The target is a Sigma 54 modulation/S30EA-like ribosomal protein from Flavobacterium, possibly a single domain of it.

Target sequence: MQIQYNISNIGEEDQRIVERLDDLFNSNLSRFTEKITRLEVHLSDENSHKEGQNDKRCMLEARIAGVSPIAVTSQASSFDEASKIASGKLKNKLDTIFDKLKN

Starting antibody Fv, numbered sequentially along each chain: VH: EVQLVESGGGLVQPGGSLRLSCAASGFTFSRSEISWVRQAPGKGLEWVASIDPRDGVTDYADSVKGRFTISADTSKNTAYLQMNSLRAEDTAVYYCARLKHYLVAFDLWGQGTLVTVSS VL: DIQMTQSPSSLSASVGDRVTITCRASQDIIYFLAWYQQKPGKAPKLLIYSASNLQSGVPSRFSGSGSGTDFTLTISSLQPEDFATYYCQQNLLKPWTFGQGTKVEIK

Predicted starting complex, target first:
Amino acid sequence: MQIQYNISNIGEEDQRIVERLDDLFNSNLSRFTEKITRLEVHLSDENSHKEGQNDKRCMLEARIAGVSPIAVTSQASSFDEASKIASGKLKNKLDTIFDKLKN
Amino acid sequence: EVQLVESGGGLVQPGGSLRLSCAASGFTFSRSEISWVRQAPGKGLEWVASIDPRDGVTDYADSVKGRFTISADTSKNTAYLQMNSLRAEDTAVYYCARLKHYLVAFDLWGQGTLVTVSS
Amino acid sequence: DIQMTQSPSSLSASVGDRVTITCRASQDIIYFLAWYQQKPGKAPKLLIYSASNLQSGVPSRFSGSGSGTDFTLTISSLQPEDFATYYCQQNLLKPWTFGQGTKVEIK
């Protein structure tokens, strides 16, 4: 699984975010790492970096051979939390899709 | 203006070749999956091929595999369909269409270009 | 391949009528279904995506419903400009496939 990051409006405190998110996504999507050819990760701050708001957005798009692109989004007070929620949403969608494809 | 414009259609003999172009404007072509969809005279729609310019991944309908090649040139915002070994059953209007992320649907279509394959 | 079967193949209705078109998939496609309108000599136009979501700029008289294998497009009050052929399409698995179309004629 190749992971590509597109990050905007992220502060210095998040220097290690890619390392943490690589671990998060490889762990939460471990059942699908052989099927996903590319995971696109888009991180953005929706409200000009104001603290204390649910304004950190994570969008994930999974690419799988012969299947529609699968995308999810989430917002939270931090990128780590938004990404955790988004990875859970993506896992659930992939579980459903692959359960249906077994038949 | 957001649009797709097809060109390159025409009359060709069976076994011949033709190259269609799909010129994009008004959106980020390099991040947009493009498909070719054809419609034979008086018939329904048939998906033919797709390309994602982000990673170059292509897919084809079984009826055109080995004969047709889809490609994209992001520097020209243009997708192409190279059609070889053409058959009479390939006669159709060929549309290019954009798959918008999140919608999982073709939200933008060109006007179509006619390909006629006849002796 | 996933076969898409539309019903009816054609219909005639009066302005103001409620029109219903059905689409059945040969296997479970969850909500990966779109509806298109095509007028003679024109390209298809997206009406509904993900089974039930109205595309921007499409009149609210159009609606979609269903999931799994059975889907419905409804026009709540048919207008003269709704004369067209309507297609459903699954886009869960390639090859992406279309229904055979439903021609709507206005009396």

All structures and binding outcomes here are computed predictions, with no measurement behind them.

## Variant 1: heavy L99Y

Does heavy L99Y send predicted binding up, down or nowhere, compared with the starting design as the reference? Down, by a wide margin.

In the reference, heavy Leu99 of CDR-H3 rests against Pro69 in a target loop, a natural pairing of two nonpolar side chains. With tyrosine there, the complex cannot be modelled reliably. A likely reason is that the longer, rigid ring does not fit where leucine does. The edit is dropped.

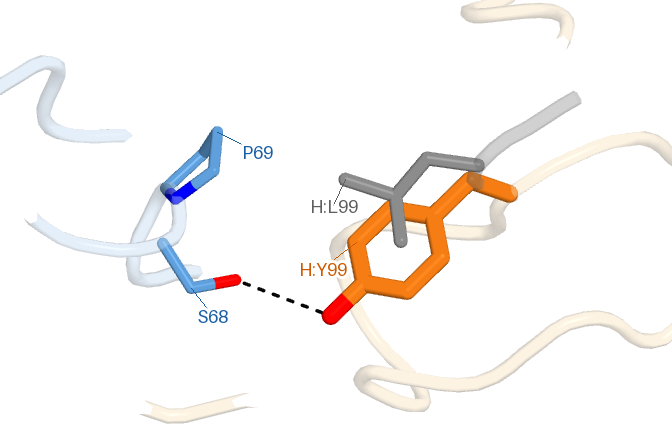
Heavy L99Y beside target Ser68 and Pro69, with the old side chain in gray, the new one in orange and the target's residues in blue. In every panel, a dashed line is a polar contact in that particular model; the text goes by what most predictions agree on, which may be fewer bonds.

## Variant 2: heavy D55F + heavy Y102G

If heavy D55F + heavy Y102G were made, would it be expected to lose grip on the target? Yes, its predicted grip loosens greatly.

Heavy Asp55 in CDR-H2 only grazes target Arg38, while heavy Tyr102 in CDR-H3 lies on the target's strand residues Met59 and Ala71. The variant has no dependable pose. Phenylalanine removes a negative charge near an arginine, and glycine gives up a whole packing side chain while making the loop more flexible. Either could be responsible, and neither is kept.

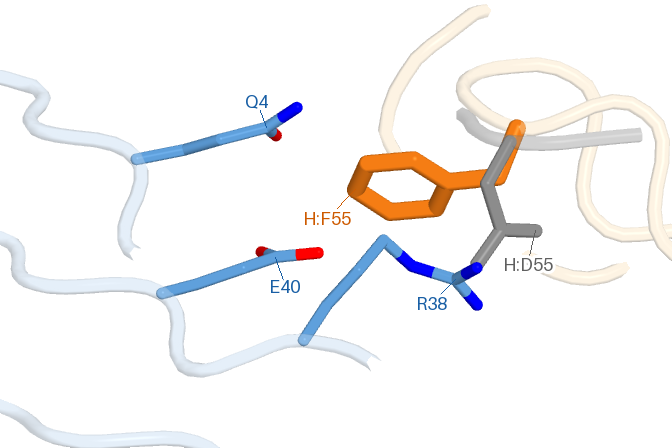
Heavy D55F, shown with target Gln4, Arg38 and Glu40.

## Variant 3: heavy D52F + light L93E

What effect does heavy D52F + light L93E have on predicted affinity? It decreases sharply.

Heavy Asp52 in CDR-H2 sits against target Arg63 and forms a salt bridge with it. Light Leu93 in CDR-L3 meets Leu101 on the target's helix. After the edits, no convincing binding arrangement emerges. Each spoils a chemical match, one by taking away an arginine's counter-charge and the other by putting a charge on a hydrophobic contact, so the blame cannot be divided. The reference stands.

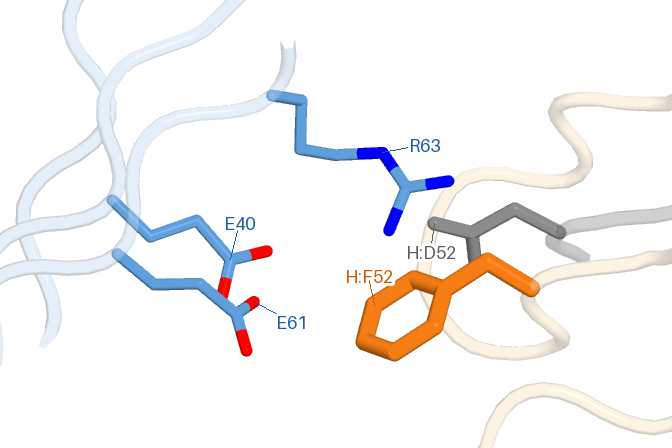
Heavy D52F, shown with target Glu40, Glu61 and Arg63.

## Variant 4: light L93Y

Is light L93Y predicted to bind better or worse than the reference? Much worse.

This time the contact between light Leu93 and target Leu101 is the only one edited, and again the antibody finds no trustworthy placement. Tyrosine is largely hydrophobic, but it is flat, bulky and polar at the tip. The result suggests that this spot needs leucine's size and shape as well as its nonpolar character. Light Leu93 stays.

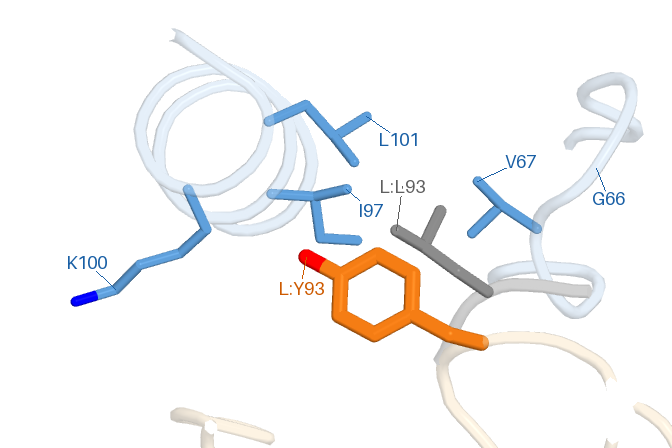
Light L93Y among target Gly66, Val67, Ile97, Lys100 and Leu101.

## Variant 5: light K94Y

Up, down or flat: where does light K94Y take predicted binding? Up.

Light Lys94 in CDR-L3 lies against target Gly66, and their backbones share a hydrogen bond. Tyrosine preserves both interactions and also covers target Val67. Glycine leaves the loop backbone exposed and valine offers a nonpolar surface, so a ring plausibly suits this site better than a flexible, charged chain.

The interface adjusts elsewhere too. Heavy His101 picks up target Pro69, heavy Tyr102 reaches target Thr73 and light Ile30 adds target Thr96, although light Phe32 lets go of target Ser68. This variant becomes the reference.

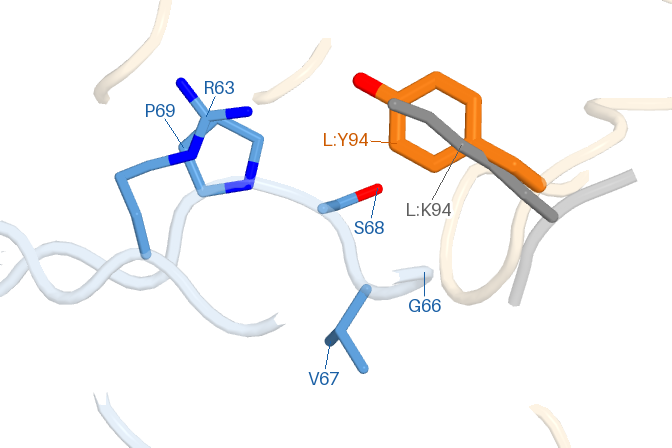
Light K94Y alongside target Arg63 and the loop from Gly66 to Pro69.

## Variant 6: heavy L99Y

With light Tyr94 in place, would heavy L99Y be expected to loosen the antibody's grip? Yes, the modelled grip is far looser.

Here there is a pose to inspect. Heavy Tyr99 gives up leucine's contact with target Pro69 and merely brushes target Ser68. Light Trp96 comes to rest on that serine, while heavy Arg54 no longer lies against target Arg38. The larger side chain thus makes less contact, which supports the idea of a poor fit beside the proline. The edit is discarded.

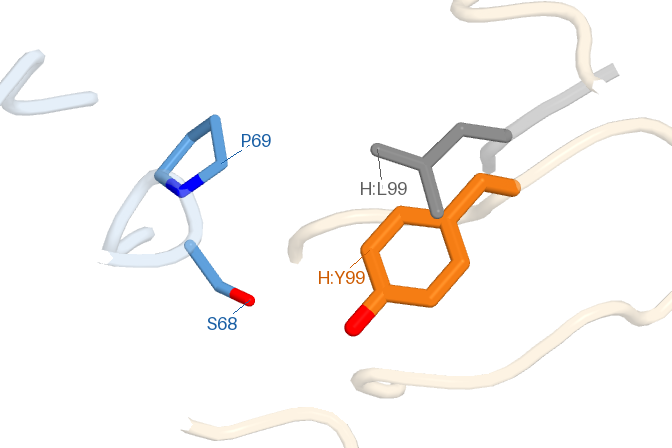
Heavy L99Y, shown with target Ser68 and Pro69.

## Variant 7: heavy L99V + heavy V104N

How does heavy L99V + heavy V104N affect computed affinity? It decreases.

Heavy Val99, a carbon shorter than leucine, loses target Pro69 and has no consistent partner. Also in CDR-H3, heavy Val104 only skims target Ser68 and Pro69, whereas asparagine settles on the serine and hydrogen bonds to the proline's backbone. Heavy Tyr102 gains a contact with target Glu61.

However, the salt bridge from heavy Glu33 to target Arg63 disappears, as do the hydrogen bond from heavy His101 to target Glu61 and the contact of heavy Arg54 with target Arg38. The losses appear to outweigh the gains, though neither edit can be singled out. Both are left behind.

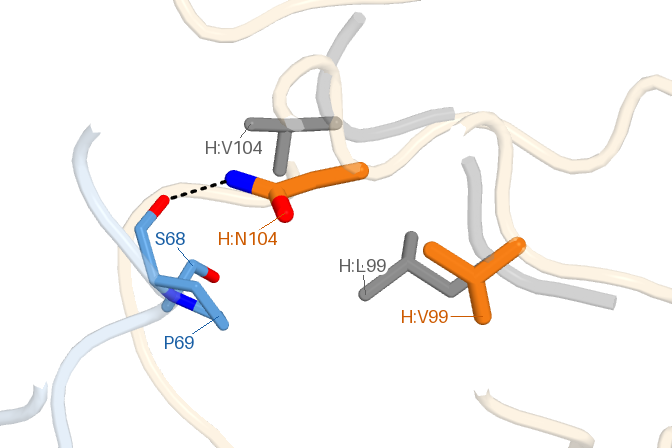
Heavy L99V + heavy V104N next to target Ser68 and Pro69.

## Variant 8: heavy D55Y + heavy V104F

Does heavy D55Y + heavy V104F leave predicted binding better or worse than the reference? Far worse.

In this reference, heavy Asp55 forms a salt bridge with target Arg38, and heavy Val104 sits at the edge of the target's Ser68 and Pro69. With both replaced by aromatic residues, the pose becomes too uncertain to interpret. Tyrosine cannot supply the lost charge, and phenylalanine may crowd the loop. Both variants that replace heavy Asp55 fare badly, but each carries another edit, so the case for the aspartate is only suggestive. The reference is unchanged.

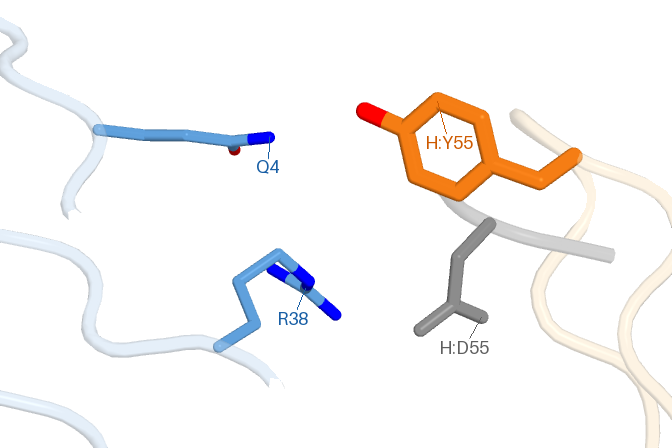
Heavy D55Y near target Gln4 and Arg38, with the variant laid onto the earlier design's pose.

## Variant 9: light Y94F

Does predicted binding go up, go down or stay flat with light Y94F? It goes down.

The edit removes only a hydroxyl group. Light Phe94 keeps the backbone hydrogen bond and packing with target Gly66 but loses target Val67. Two other contacts that arrived with the tyrosine also go: heavy Tyr102 with target Thr73, and light Ile30 with target Thr96.

An aromatic ring alone therefore seems insufficient. The hydroxyl may help seat the ring, although it shows no hydrogen bond to the target that would explain its role. Light Tyr94 is retained.

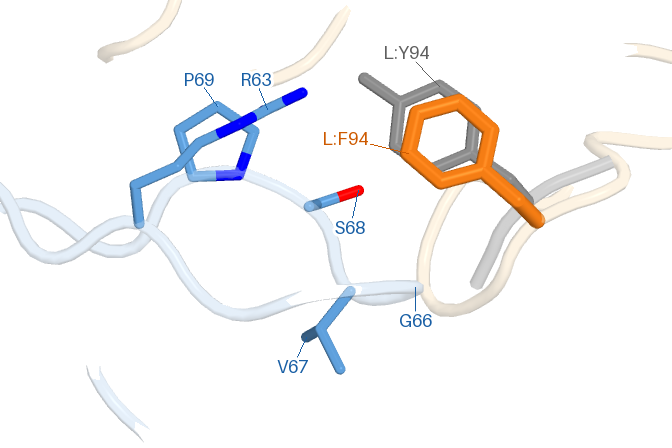
Light Y94F, shown with target Arg63, Gly66, Val67, Ser68 and Pro69.

## Variant 10: heavy R31H

Would heavy R31H be predicted to cost the antibody some grip? No, its expected grip stays about the same.

Heavy Arg31 in CDR-H1 forms a salt bridge with target Glu40. Histidine, shorter and mostly uncharged, makes no lasting contact with the target. The bridge apparently contributes little, perhaps because it is exposed to water or because heavy Arg54 can pair with the same glutamate. With no gain, the edit is not carried forward.

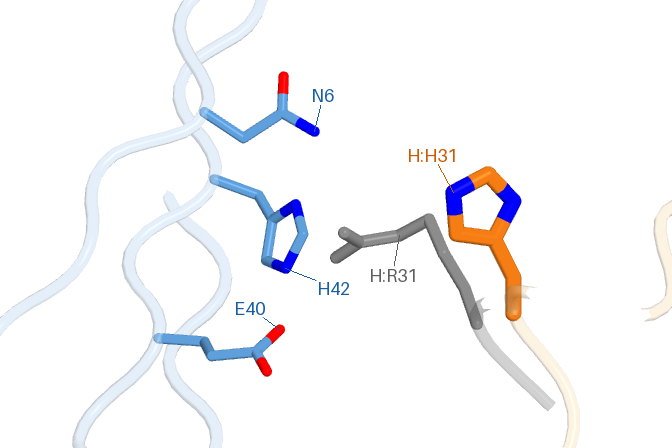
Heavy R31H near target Asn6, Glu40 and His42.

## Variant 11: light L92I

What happens to modelled affinity with light L92I? It decreases.

Light Leu92 in CDR-L3 makes a backbone-to-backbone hydrogen bond with target Ser68 and leans on Ile97 of the target's helix. Isoleucine keeps the hydrogen bond, but its side chain meets target Leu101 instead of Ile97. The two residues are the same size and differ in where they branch, so the likely cost is a poorer fit against the helix. Light Leu92 remains.

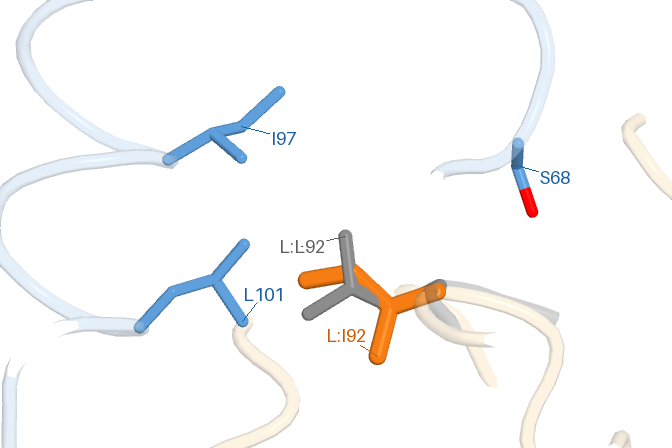
Light L92I, shown with target Ser68, Ile97 and Leu101.

## Variant 12: light I30P + light F32L

Is predicted binding better or worse with light I30P + light F32L? Worse, and greatly so.

These CDR-L1 residues cover a largely nonpolar patch. Light Ile30 touches the target's Thr96, Ile97 and Lys100, and light Phe32 bridges Ile70 on a target strand and Ile97 on the helix. The variant yields no credible complex. Proline may distort the loop, and leucine may be too small to span the two isoleucines, but these effects cannot be separated. Neither edit is adopted.

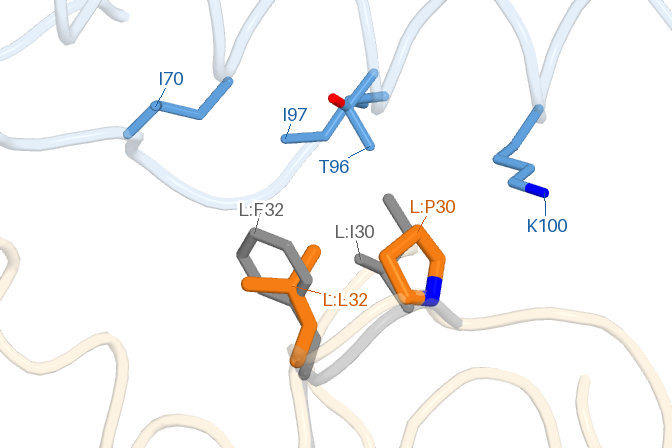
Light I30P + light F32L facing target Ile70, Thr96, Ile97 and Lys100.

## Variant 13: heavy E33D + heavy Y102L

Which way does heavy E33D + heavy Y102L move predicted binding: up, down or not at all? Up.

In CDR-H1, heavy Asp33 keeps the salt bridge that glutamate makes with target Arg63, using a shorter side chain with less freedom to lose on binding. Heavy Leu102 keeps tyrosine's contacts with the target's Ala71, Val72 and Thr73 and adds Met59. A branched aliphatic group may nestle more closely into this mostly nonpolar strand surface. Elsewhere, light Trp96 gains target Ser68 and heavy Arg54 loses its packing against target Arg38.

Either edit or both could account for the improvement. The pair is carried forward as the new reference.

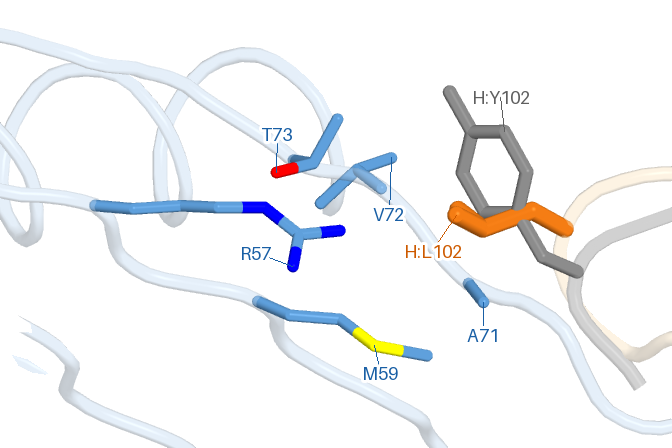
Heavy Y102L over target Arg57, Met59, Ala71, Val72 and Thr73.

## Variant 14: heavy L99Y

Now that heavy Asp33 and Leu102 are present, would heavy L99Y be expected to weaken the hold on the target? Yes, the predicted hold is much weaker.

Once more, tyrosine trades leucine's packing on target Pro69 for a glancing touch of target Ser68, and no other contact changes. The same outcome on three references points to a local mismatch that the other edits do not relieve. Heavy Leu99 is kept.

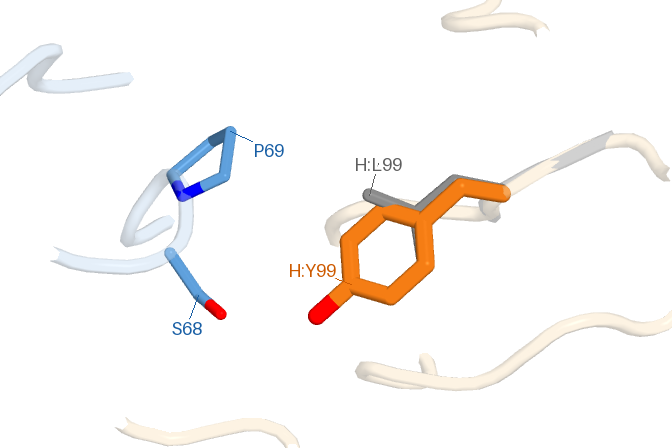
Heavy L99Y by the target's Ser68 and Pro69.

## Variant 15: heavy L99Y + light Y31E

How does predicted affinity respond to heavy L99Y + light Y31E? It decreases.

Heavy Tyr99 again misses target Pro69 and just grazes target Ser68, and light Trp96 loses its contact with that serine. In CDR-L1, light position 31 has only a faint contact with target Lys93, whether it is tyrosine or glutamate.

The drop is smaller than with heavy L99Y alone, so the glutamate may offset some of it, perhaps through attraction to the lysine. No salt bridge appears, however, and the contacts do not explain the difference. Neither edit is kept.

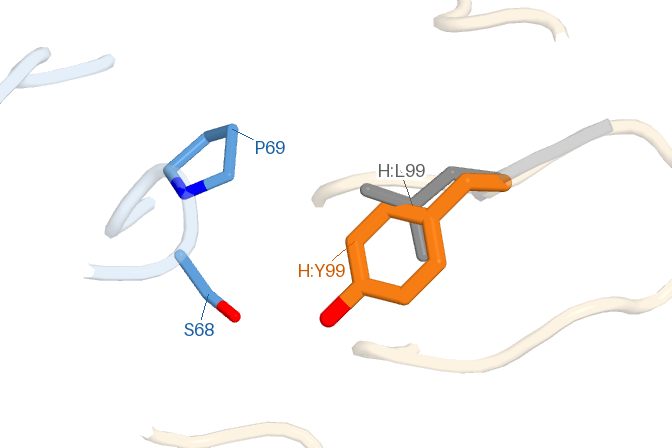
Heavy L99Y, drawn with target Ser68 and Pro69.

## What the predictions favor

The best design is variant 13, which carries light K94Y + heavy E33D + heavy Y102L. It is predicted to bind far better than the starting design, and its interface is modelled with confidence.

Final sequence: VH: EVQLVESGGGLVQPGGSLRLSCAASGFTFSRSDISWVRQAPGKGLEWVASIDPRDGVTDYADSVKGRFTISADTSKNTAYLQMNSLRAEDTAVYYCARLKHLLVAFDLWGQGTLVTVSS VL: DIQMTQSPSSLSASVGDRVTITCRASQDIIYFLAWYQQKPGKAPKLLIYSASNLQSGVPSRFSGSGSGTDFTLTISSLQPEDFATYYCQQNLLYPWTFGQGTKVEIK

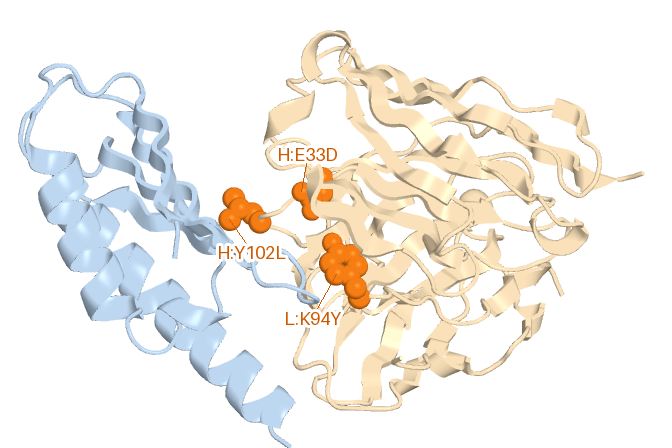
The whole final complex, with the target in pale blue, the binder in pale orange and the side chains that differ from the start as orange spheres.

Along the target loop from Gly66 to Pro69, the predictions favor backbone hydrogen bonds from light positions 91, 92 and 94, tyrosine at light 94 to cover target Gly66 and Val67, and leucine at heavy 99 against target Pro69. On the target's helix, they favor closely fitted nonpolar side chains: light Ile30, Phe32, Leu92 and Leu93 around target Ile97 and Leu101, with light Asp28 pairing with target Lys100.

On the strands, the favored design places heavy Leu102 over target Met59 and Ala71 to Thr73. Heavy Asp33, Asp52 and Asp55 supply negative charge for target Arg63 and Arg38, while heavy Arg54 and His101 engage target Glu40 and Glu61, respectively. Most of these assignments rest on paired edits or on contacts alone, and the salt bridge from heavy Arg31 looks dispensable.

The clearest things to avoid are tyrosine at heavy 99 or light 93, and even the conservative swaps light Y94F and light L92I. Replacing the CDR-H2 aspartates with aromatics or altering light Ile30 and Phe32 also looks risky. In these models, shape and charge matching count for more than added bulk.